# Editing a minibinder against a DUF985 protein

The starting design is an 86-residue minibinder that lays its fourth strand and first helix against a DUF985 domain-containing protein from Bacillota. All structures and binding outcomes here are computed, not measured.

Target: MNSRSDILKQQYNLQQHPEGGWFAEVYTAPFEIEGRPLAGSIYFLLDKDEISHFHQIDCDEIWYYHEGCGMKVTILGPNGKEEIFLGNEVEKDQRAMVVIPKGVIFGAENLSNEGFTFVSCATTPNFAYEGFRLVYKDEIKNNWASYYDDVEYLAY

Starting design: MRILLLSLEVEKDGETYTIESWREDGKYRIEVYDEDGEQVLDFKKKVTINEFAQLYMLAILRFSDERDPEKIEELARKLQEAVRNN

This is the structural model for those sequences.
Amino acid sequence: MNSRSDILKQQYNLQQHPEGGWFAEVYTAPFEIEGRPLAGSIYFLLDKDEISHFHQIDCDEIWYYHEGCGMKVTILGPNGKEEIFLGNEVEKDQRAMVVIPKGVIFGAENLSNEGFTFVSCATTPNFAYEGFRLVYKDEIKNNWASYYDDVEYLAY
Amino acid sequence: MRILLLSLEVEKDGETYTIESWREDGKYRIEVYDEDGEQVLDFKKKVTINEFAQLYMLAILRFSDERDPEKIEELARKLQEAVRNN
């Protein structure tokens, strides 16, 4: 018997990402500005025991909840640390859609240590690795010291 | 037909992993094997050499204890040289 996360991986032909998580490209806008497609989107699945480590991208990213235990998105930005909950339990202040502004540091983890979460992610403009940067523990320690003990596990 | 670009042994929590990078039919490929020879990652995609280098650094971070950015970037530069030489 296949788990629900395995069924989703098979049905949507998700492939493992070298960093972790599972994804498939779904859409790339046919129109470009300055050589970069206006938008792109993927399916993304974060399985149990996986996290999305702290990183920064040069585009807005929108996460759309589909299924699973839900995620906590941790953001380090101009307002300090923010935590946003993605999921379908609205009475617990979970949101079905979360916007992560370009330029903030963010990471994500499942709300259950036994669960998975399946989402779509859209970026505008389309994601490019040239605009992607991992954020290491040393940067968090040097520039975000008051939050370090709370969030360092999300950084390499 | 595929061409092995680099084979790198790394350690994470006392366990050894082998990260293999390949060029295959206009695409780049990363395969990772644990110390029992079981494949724990297989990723293949048409990407630029710079994107391949970034993906390689992500694999090193995931499967090793190495966290020195300069060392990881040097490994990525060696991959880029291997691509240029093949």

On the binder's strand, Leu41 and Phe43 rest against the target's Pro18, and Lys45 forms a salt bridge with target Glu25. The helix presents Leu55 and Leu58 to a largely nonpolar surface comprising target Pro18, Tyr129, Phe132 and Leu134. Every edit is to the binder, and each candidate is made from, and compared with, the best design so far, the incumbent.

## The first helix and the loop beyond it

The first candidate combines Met57Lys, Leu58Ile and Arg62Pro. Met57 has no lasting target contact, Leu58 touches target Glu19, Phe132 and Leu134, and Arg62 hydrogen-bonds to the backbone of target His17. The candidate is predicted to bind worse. Ile58 keeps the leucine's partners, but Pro62 loses the hydrogen bond, and binder Gln54 loses its own to the backbone of target Tyr129. Proline, which lacks a backbone NH, may also distort the helix.

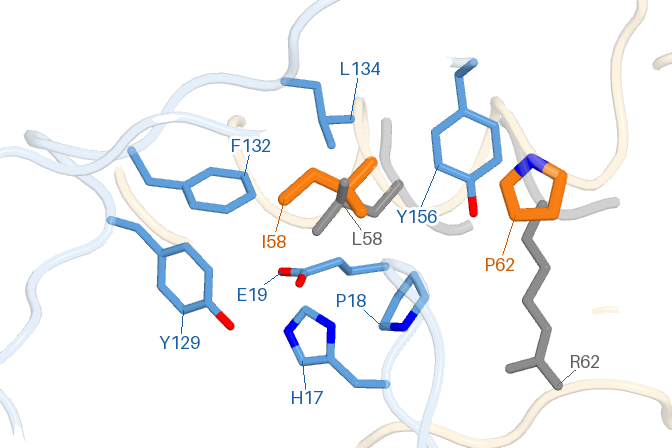
Leu58Ile and Arg62Pro near target His17, Pro18 and Phe132, with old side chains gray, new ones orange and target residues blue. Dashes in these pictures mark polar contacts in a single prediction; the text follows the consensus of the predictions, so the two can differ.

Arg62Gln and Arg67Phe replace the arginine bonded to target His17 and a loop arginine lying against target Tyr156. The pair is predicted to be strongly deleterious, and no reliable binding arrangement emerges. Glutamine may be too short to stand in for Arg62, though either edit could be responsible.

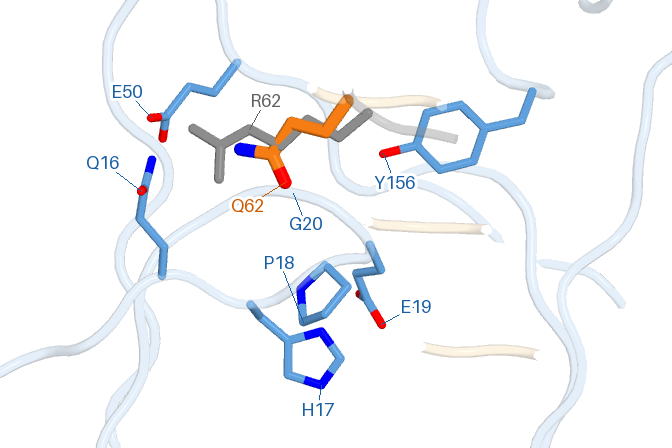
Arg62Gln beside target His17, Glu19 and Glu50.

Val40Tyr, Glu51Tyr and Ile72Leu come next. Val40 grazes target Gln16, Ile72 grazes Tyr136, and Glu51 lies against Tyr129, close to the like-charged Glu130. Binding is predicted to be much worse, with no dependable placement. Any relief of charge repulsion may be outweighed by the bulk of the new tyrosines.

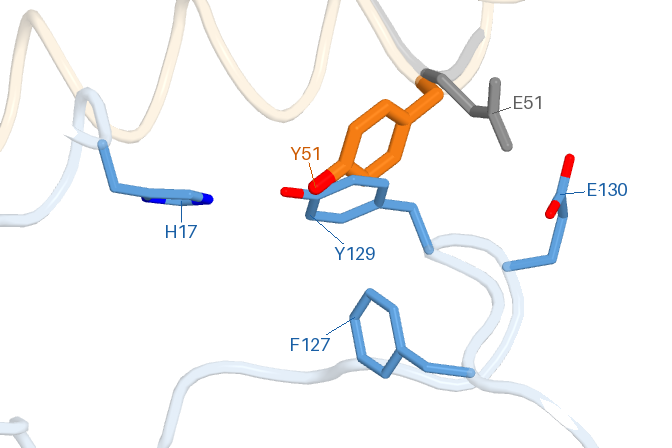
Glu51Tyr, laid onto the incumbent's pose, near target Tyr129 and Glu130.

Gln39Leu, Arg67His and Gln80Glu alter the loop contact with target Tyr156 and two glutamines that make no steady contact. The set is predicted to be beneficial, and all three edits pass into the new incumbent. His67 still meets Tyr156, while Leu39 and Glu80 stay off the target. Binder Leu61 loses touch with target Leu134, and Arg62 with Glu19. These contacts do not explain the gain.

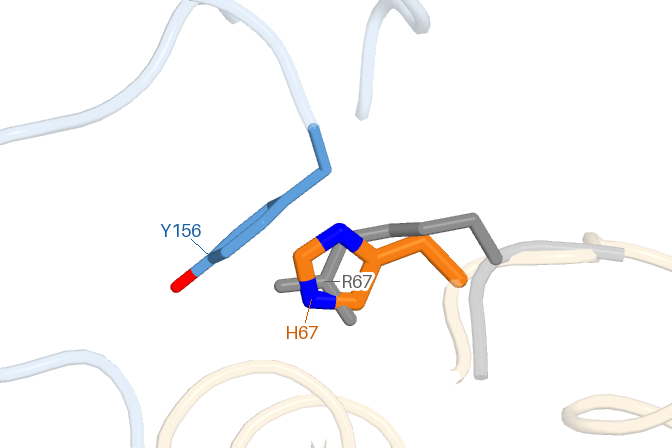
Arg67His beside target Tyr156.

## The surface around target Pro18

Phe43Glu, Glu51Asp and Leu58Met change the ring that covers target Gln15, Pro18 and Phe23, the acid beside Tyr129, and the leucine now spanning Pro18 to Leu134. This combination is predicted to be strongly deleterious and yields no trustworthy complex. Placing a carboxylate against nonpolar rings is a plausible cost.

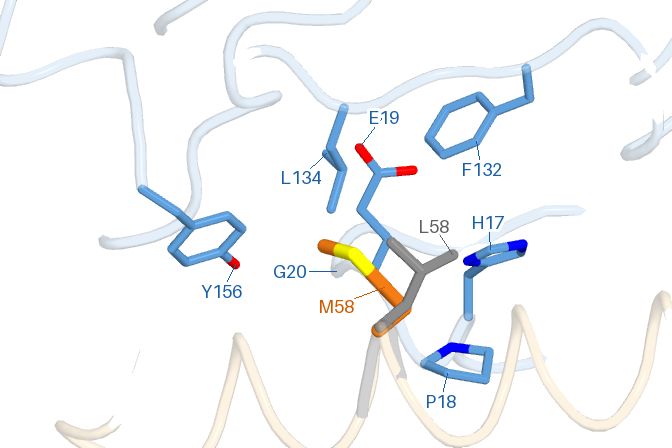
Leu58Met, laid onto the incumbent's pose, near target Pro18, Phe132 and Leu134.

Phe43Leu and Leu58Ile keep those same two contacts with target Pro18 hydrophobic, while His67Arg restores the original neighbor of Tyr156. The candidate is predicted to bind far worse, and its position is uncertain. Ile58 and Arg67 have both appeared in well-defined complexes, so suspicion falls on the loss of the Phe43 ring, without isolating it.

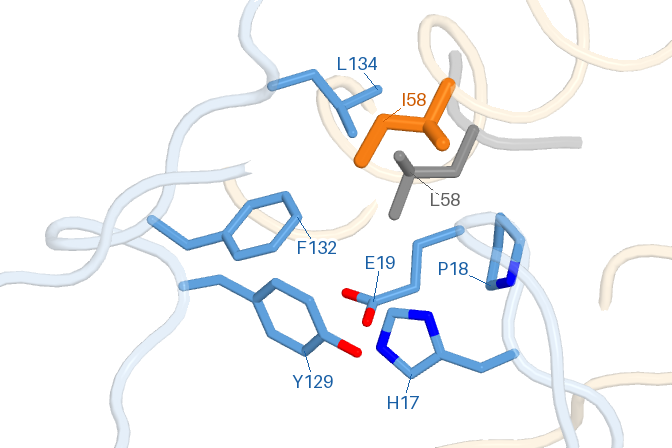
Leu58Ile near target Pro18, Tyr129 and Phe132.

Lys27Glu, Arg62Pro and His67Arg affect a strand residue off the interface, the contact with target Tyr156, and Arg62, which in this incumbent adds a salt bridge with target Glu50 to its His17 bond. The result is predicted to be strongly deleterious, with no settled arrangement. Proline can supply neither interaction, although its earlier appearance in a defined complex suggests that the accompanying edits matter too.

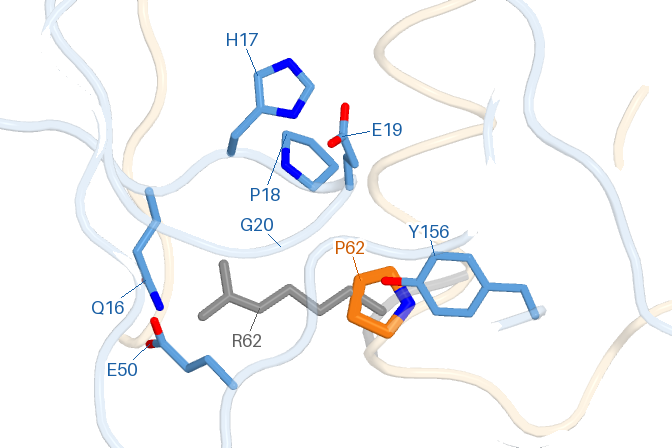
Arg62Pro near target His17 and Glu50.

Leu55Lys, Leu58Tyr and Arg62Glu replace the leucine between target Pro18 and Tyr129, the leucine against Phe132, and the partner of Glu50. Predicted binding is far worse, and the binder finds no clear site. Lysine would bring charge into a nonpolar contact, tyrosine could crowd it, and glutamate would face the acidic target residues Glu19 and Glu50.

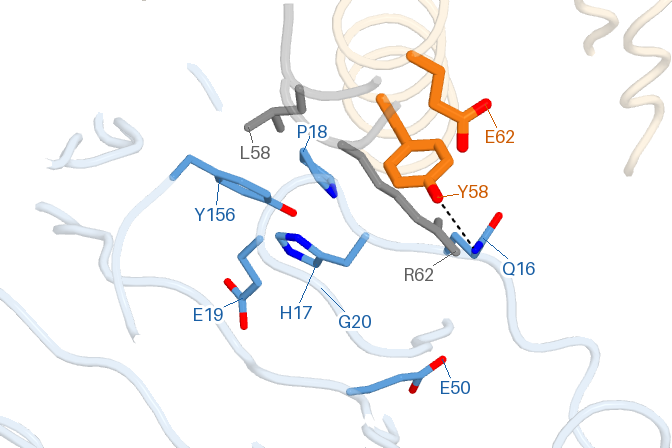
Leu58Tyr and Arg62Glu near target Pro18, Glu19 and Glu50.

Ala59His and Arg62Ser enlarge a residue that just brushes target Pro18 and shorten the one reaching His17 and Glu50. Together they are predicted to be strongly deleterious, leaving the complex ill-defined. Serine probably cannot span the gap, and histidine may not fit beside Pro18.

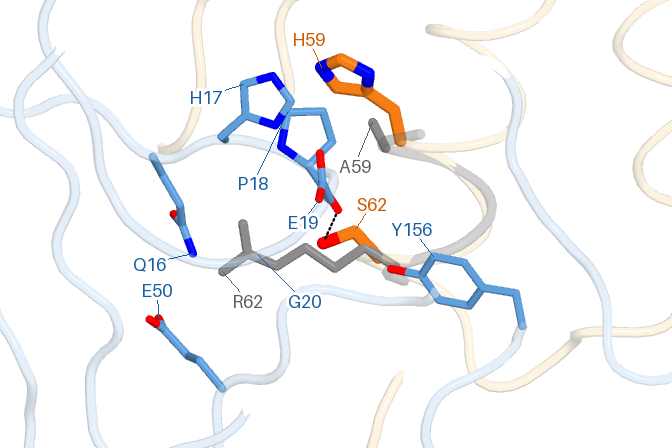
Arg62Ser and Ala59His near target His17, Pro18 and Glu50.

## The strand edge and its neighbors

Asp42Leu and Leu55Asn change a strand residue in light contact with target Gln15 and Gln16, and the leucine against Pro18 and Tyr129. The candidate is predicted to bind much worse and cannot be placed reliably. Asparagine is near leucine in size, but its polar amide probably suits those rings poorly.

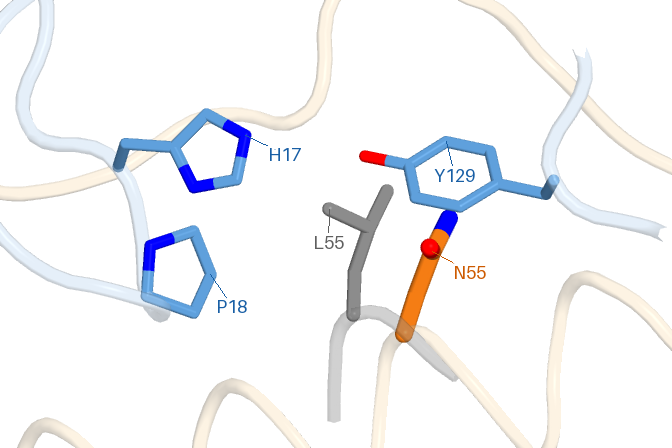
Leu55Asn near target Pro18 and Tyr129.

Phe43Val, Lys44Leu and Arg62Glu involve the ring over target Pro18 and Phe23, a residue whose backbone bonds to Gln15, and the salt bridge to Glu50. This set is also predicted to be strongly deleterious, with no credible complex. Leucine could retain a backbone bond, so the smaller valine and the reversed charge are likelier causes.

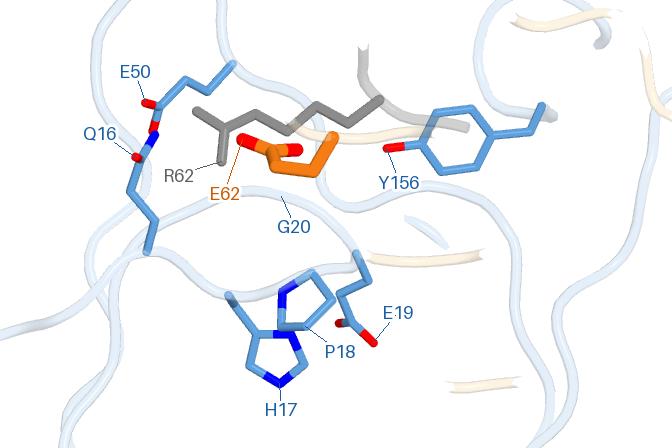
Arg62Glu near target His17, Glu19 and Glu50.

Ile30Met, Leu41Ile and Leu58Gly all border target Pro18: Ile30 skims it, Leu41 also meets Gln16, and Leu58 extends to Phe132 and Leu134. Binding is predicted to be worse, though the complex remains defined. Met30 now rests on Pro18, Ile41 retains only Gln16, and Gly58 scarcely reaches Pro18 and Glu19. The methionine apparently cannot make up for the lost hydrophobic contact.

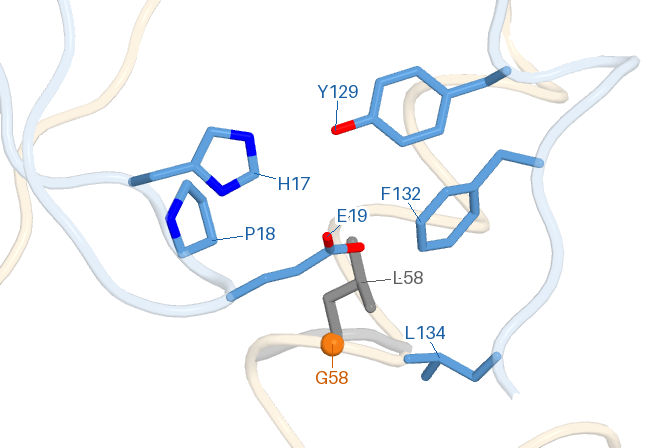
Leu58Gly near target Pro18, Phe132 and Leu134.

Asp42Asn, Lys44Tyr and Asn85Arg change the light contact with target Gln15 and Gln16, the residue backbone-bonded to Gln15, and a second-helix position off the interface. The candidate is predicted to bind better and becomes the incumbent, carrying all three edits. Asn42 makes a backbone hydrogen bond to Gln16, Tyr44 preserves the one to Gln15, and Arg85 makes no lasting contact. Tyrosine favors strands, and better strand pairing may underlie the gain, but no edit is tested alone.

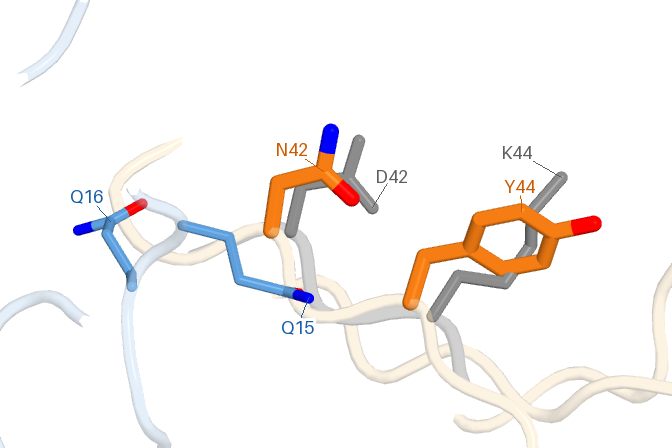
Asp42Asn and Lys44Tyr beside target Gln15 and Gln16.

## Along the helical face

Glu51Ile and Leu61Val replace the helix residues lying against target Tyr129 and against Tyr136 and Tyr156, respectively. The pair is predicted to be strongly deleterious, and the binder's placement becomes uncertain. Both new residues are beta-branched and less suited to a helix, and valine may fall short of the tyrosines.

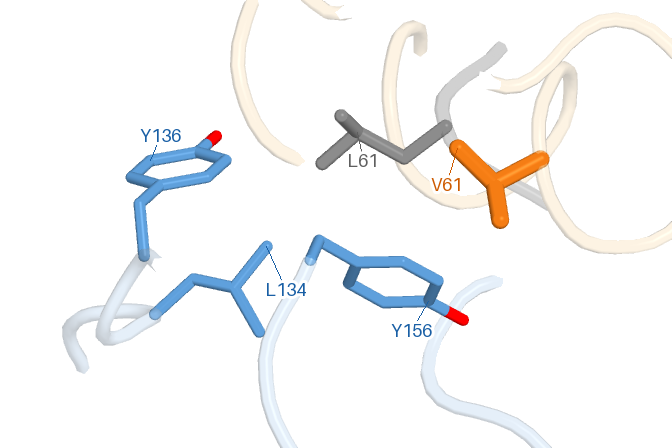
Leu61Val near target Leu134, Tyr136 and Tyr156.

Asn42Gln, Leu55Trp and Ala59Leu enlarge the residue bonded to target Gln16 and two helix residues facing Pro18. The candidate is predicted to bind far worse, with no convincing fit. Crowding around Pro18 is a reasonable inference: hydrophobicity alone may not suffice there.

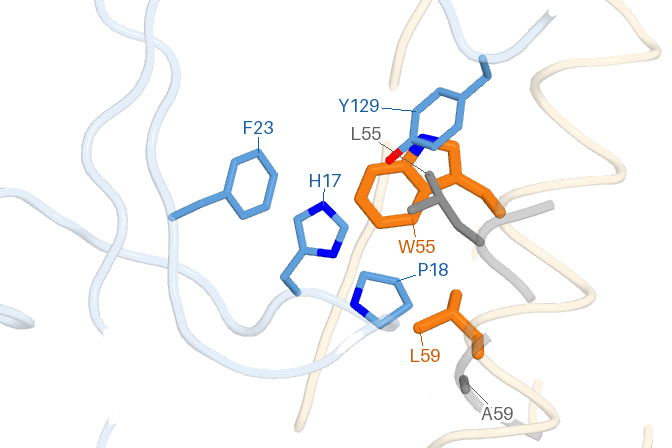
Leu55Trp and Ala59Leu near target Pro18, Phe23 and Tyr129.

Lys45Arg, Leu55Ala and Leu61Phe alter the salt bridge to target Glu25, the contact with Pro18 and Tyr129, and the contact with Tyr136 and Tyr156. They are predicted to be strongly deleterious and give no reliable complex. Arginine preserves the charge, so a cavity at position 55 or excess bulk at 61 seems more likely to blame.

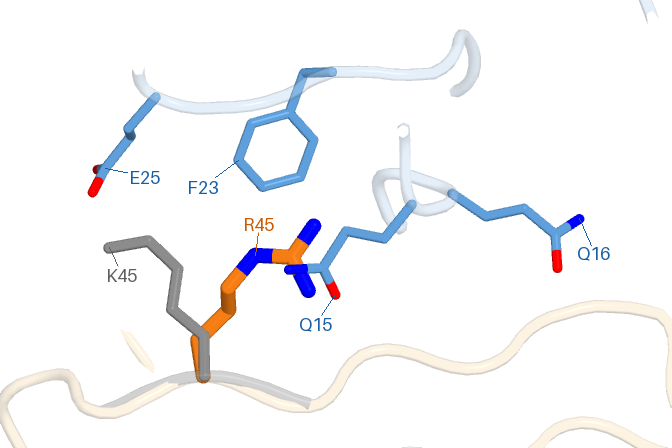
Lys45Arg, laid onto the incumbent's pose, near target Phe23 and Glu25.

Asn50Arg and Ile72Val change one residue in each binder helix, neither in steady contact with the target in this incumbent. The pair is predicted to be beneficial, and both edits are kept. The new residues also stay clear of the target, so direct contacts offer no explanation.

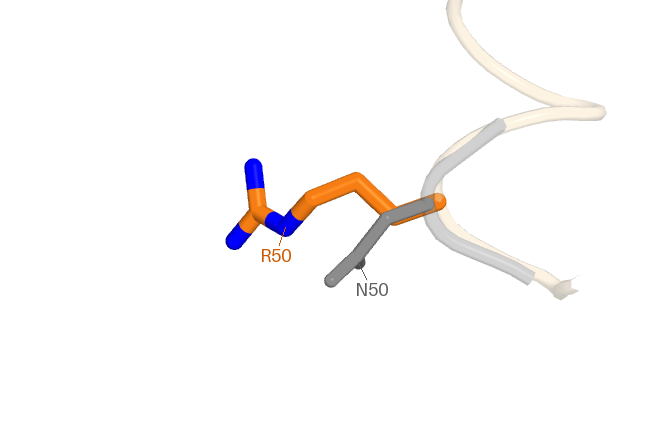
Asn50Arg, with no target residue close enough to be drawn.

## The assembled interface

This candidate is the best overall. Its interface is modelled with confidence, and it is predicted to bind far better than the start. It carries Gln39Leu, Asp42Asn, Lys44Tyr, Asn50Arg, Arg67His, Ile72Val, Gln80Glu and Asn85Arg.

Final design: MRILLLSLEVEKDGETYTIESWREDGKYRIEVYDEDGELVLNFYKKVTIREFAQLYMLAILRFSDEHDPEKVEELARKLEEAVRRN

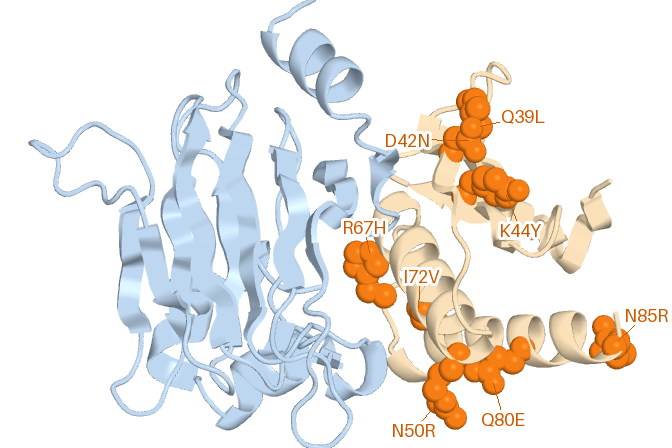
The final complex, with the target pale blue, the binder pale orange and side chains that differ from the start as orange spheres.

The predictions favor a binder strand whose backbone, at positions 40, 42 and 44, bonds to target Gln15 and Gln16. Around target Pro18 they favor a closely fitted hydrophobic group: an aromatic ring at binder position 43 and leucines at 41, 55 and 58. Leu61, His67 and Pro69 extend the contact to target Tyr136 and Tyr156.

The favored polar anchors are Lys45 for target Glu25, Gln54 for the Tyr129 backbone, and a long, positive Arg62 for His17 and Glu50. Glu51 is retained despite the nearby target Glu130, since every candidate replacing it is predicted to bind far worse.

Because edits come in groups, these preferences are inferences. They argue against charge, polarity or large size changes in the hydrophobic group, against replacing Leu61, and against shortening Arg62 or reversing its charge. The predicted gains come from the strand edge, the loop and positions off the interface, with the central side chains left intact.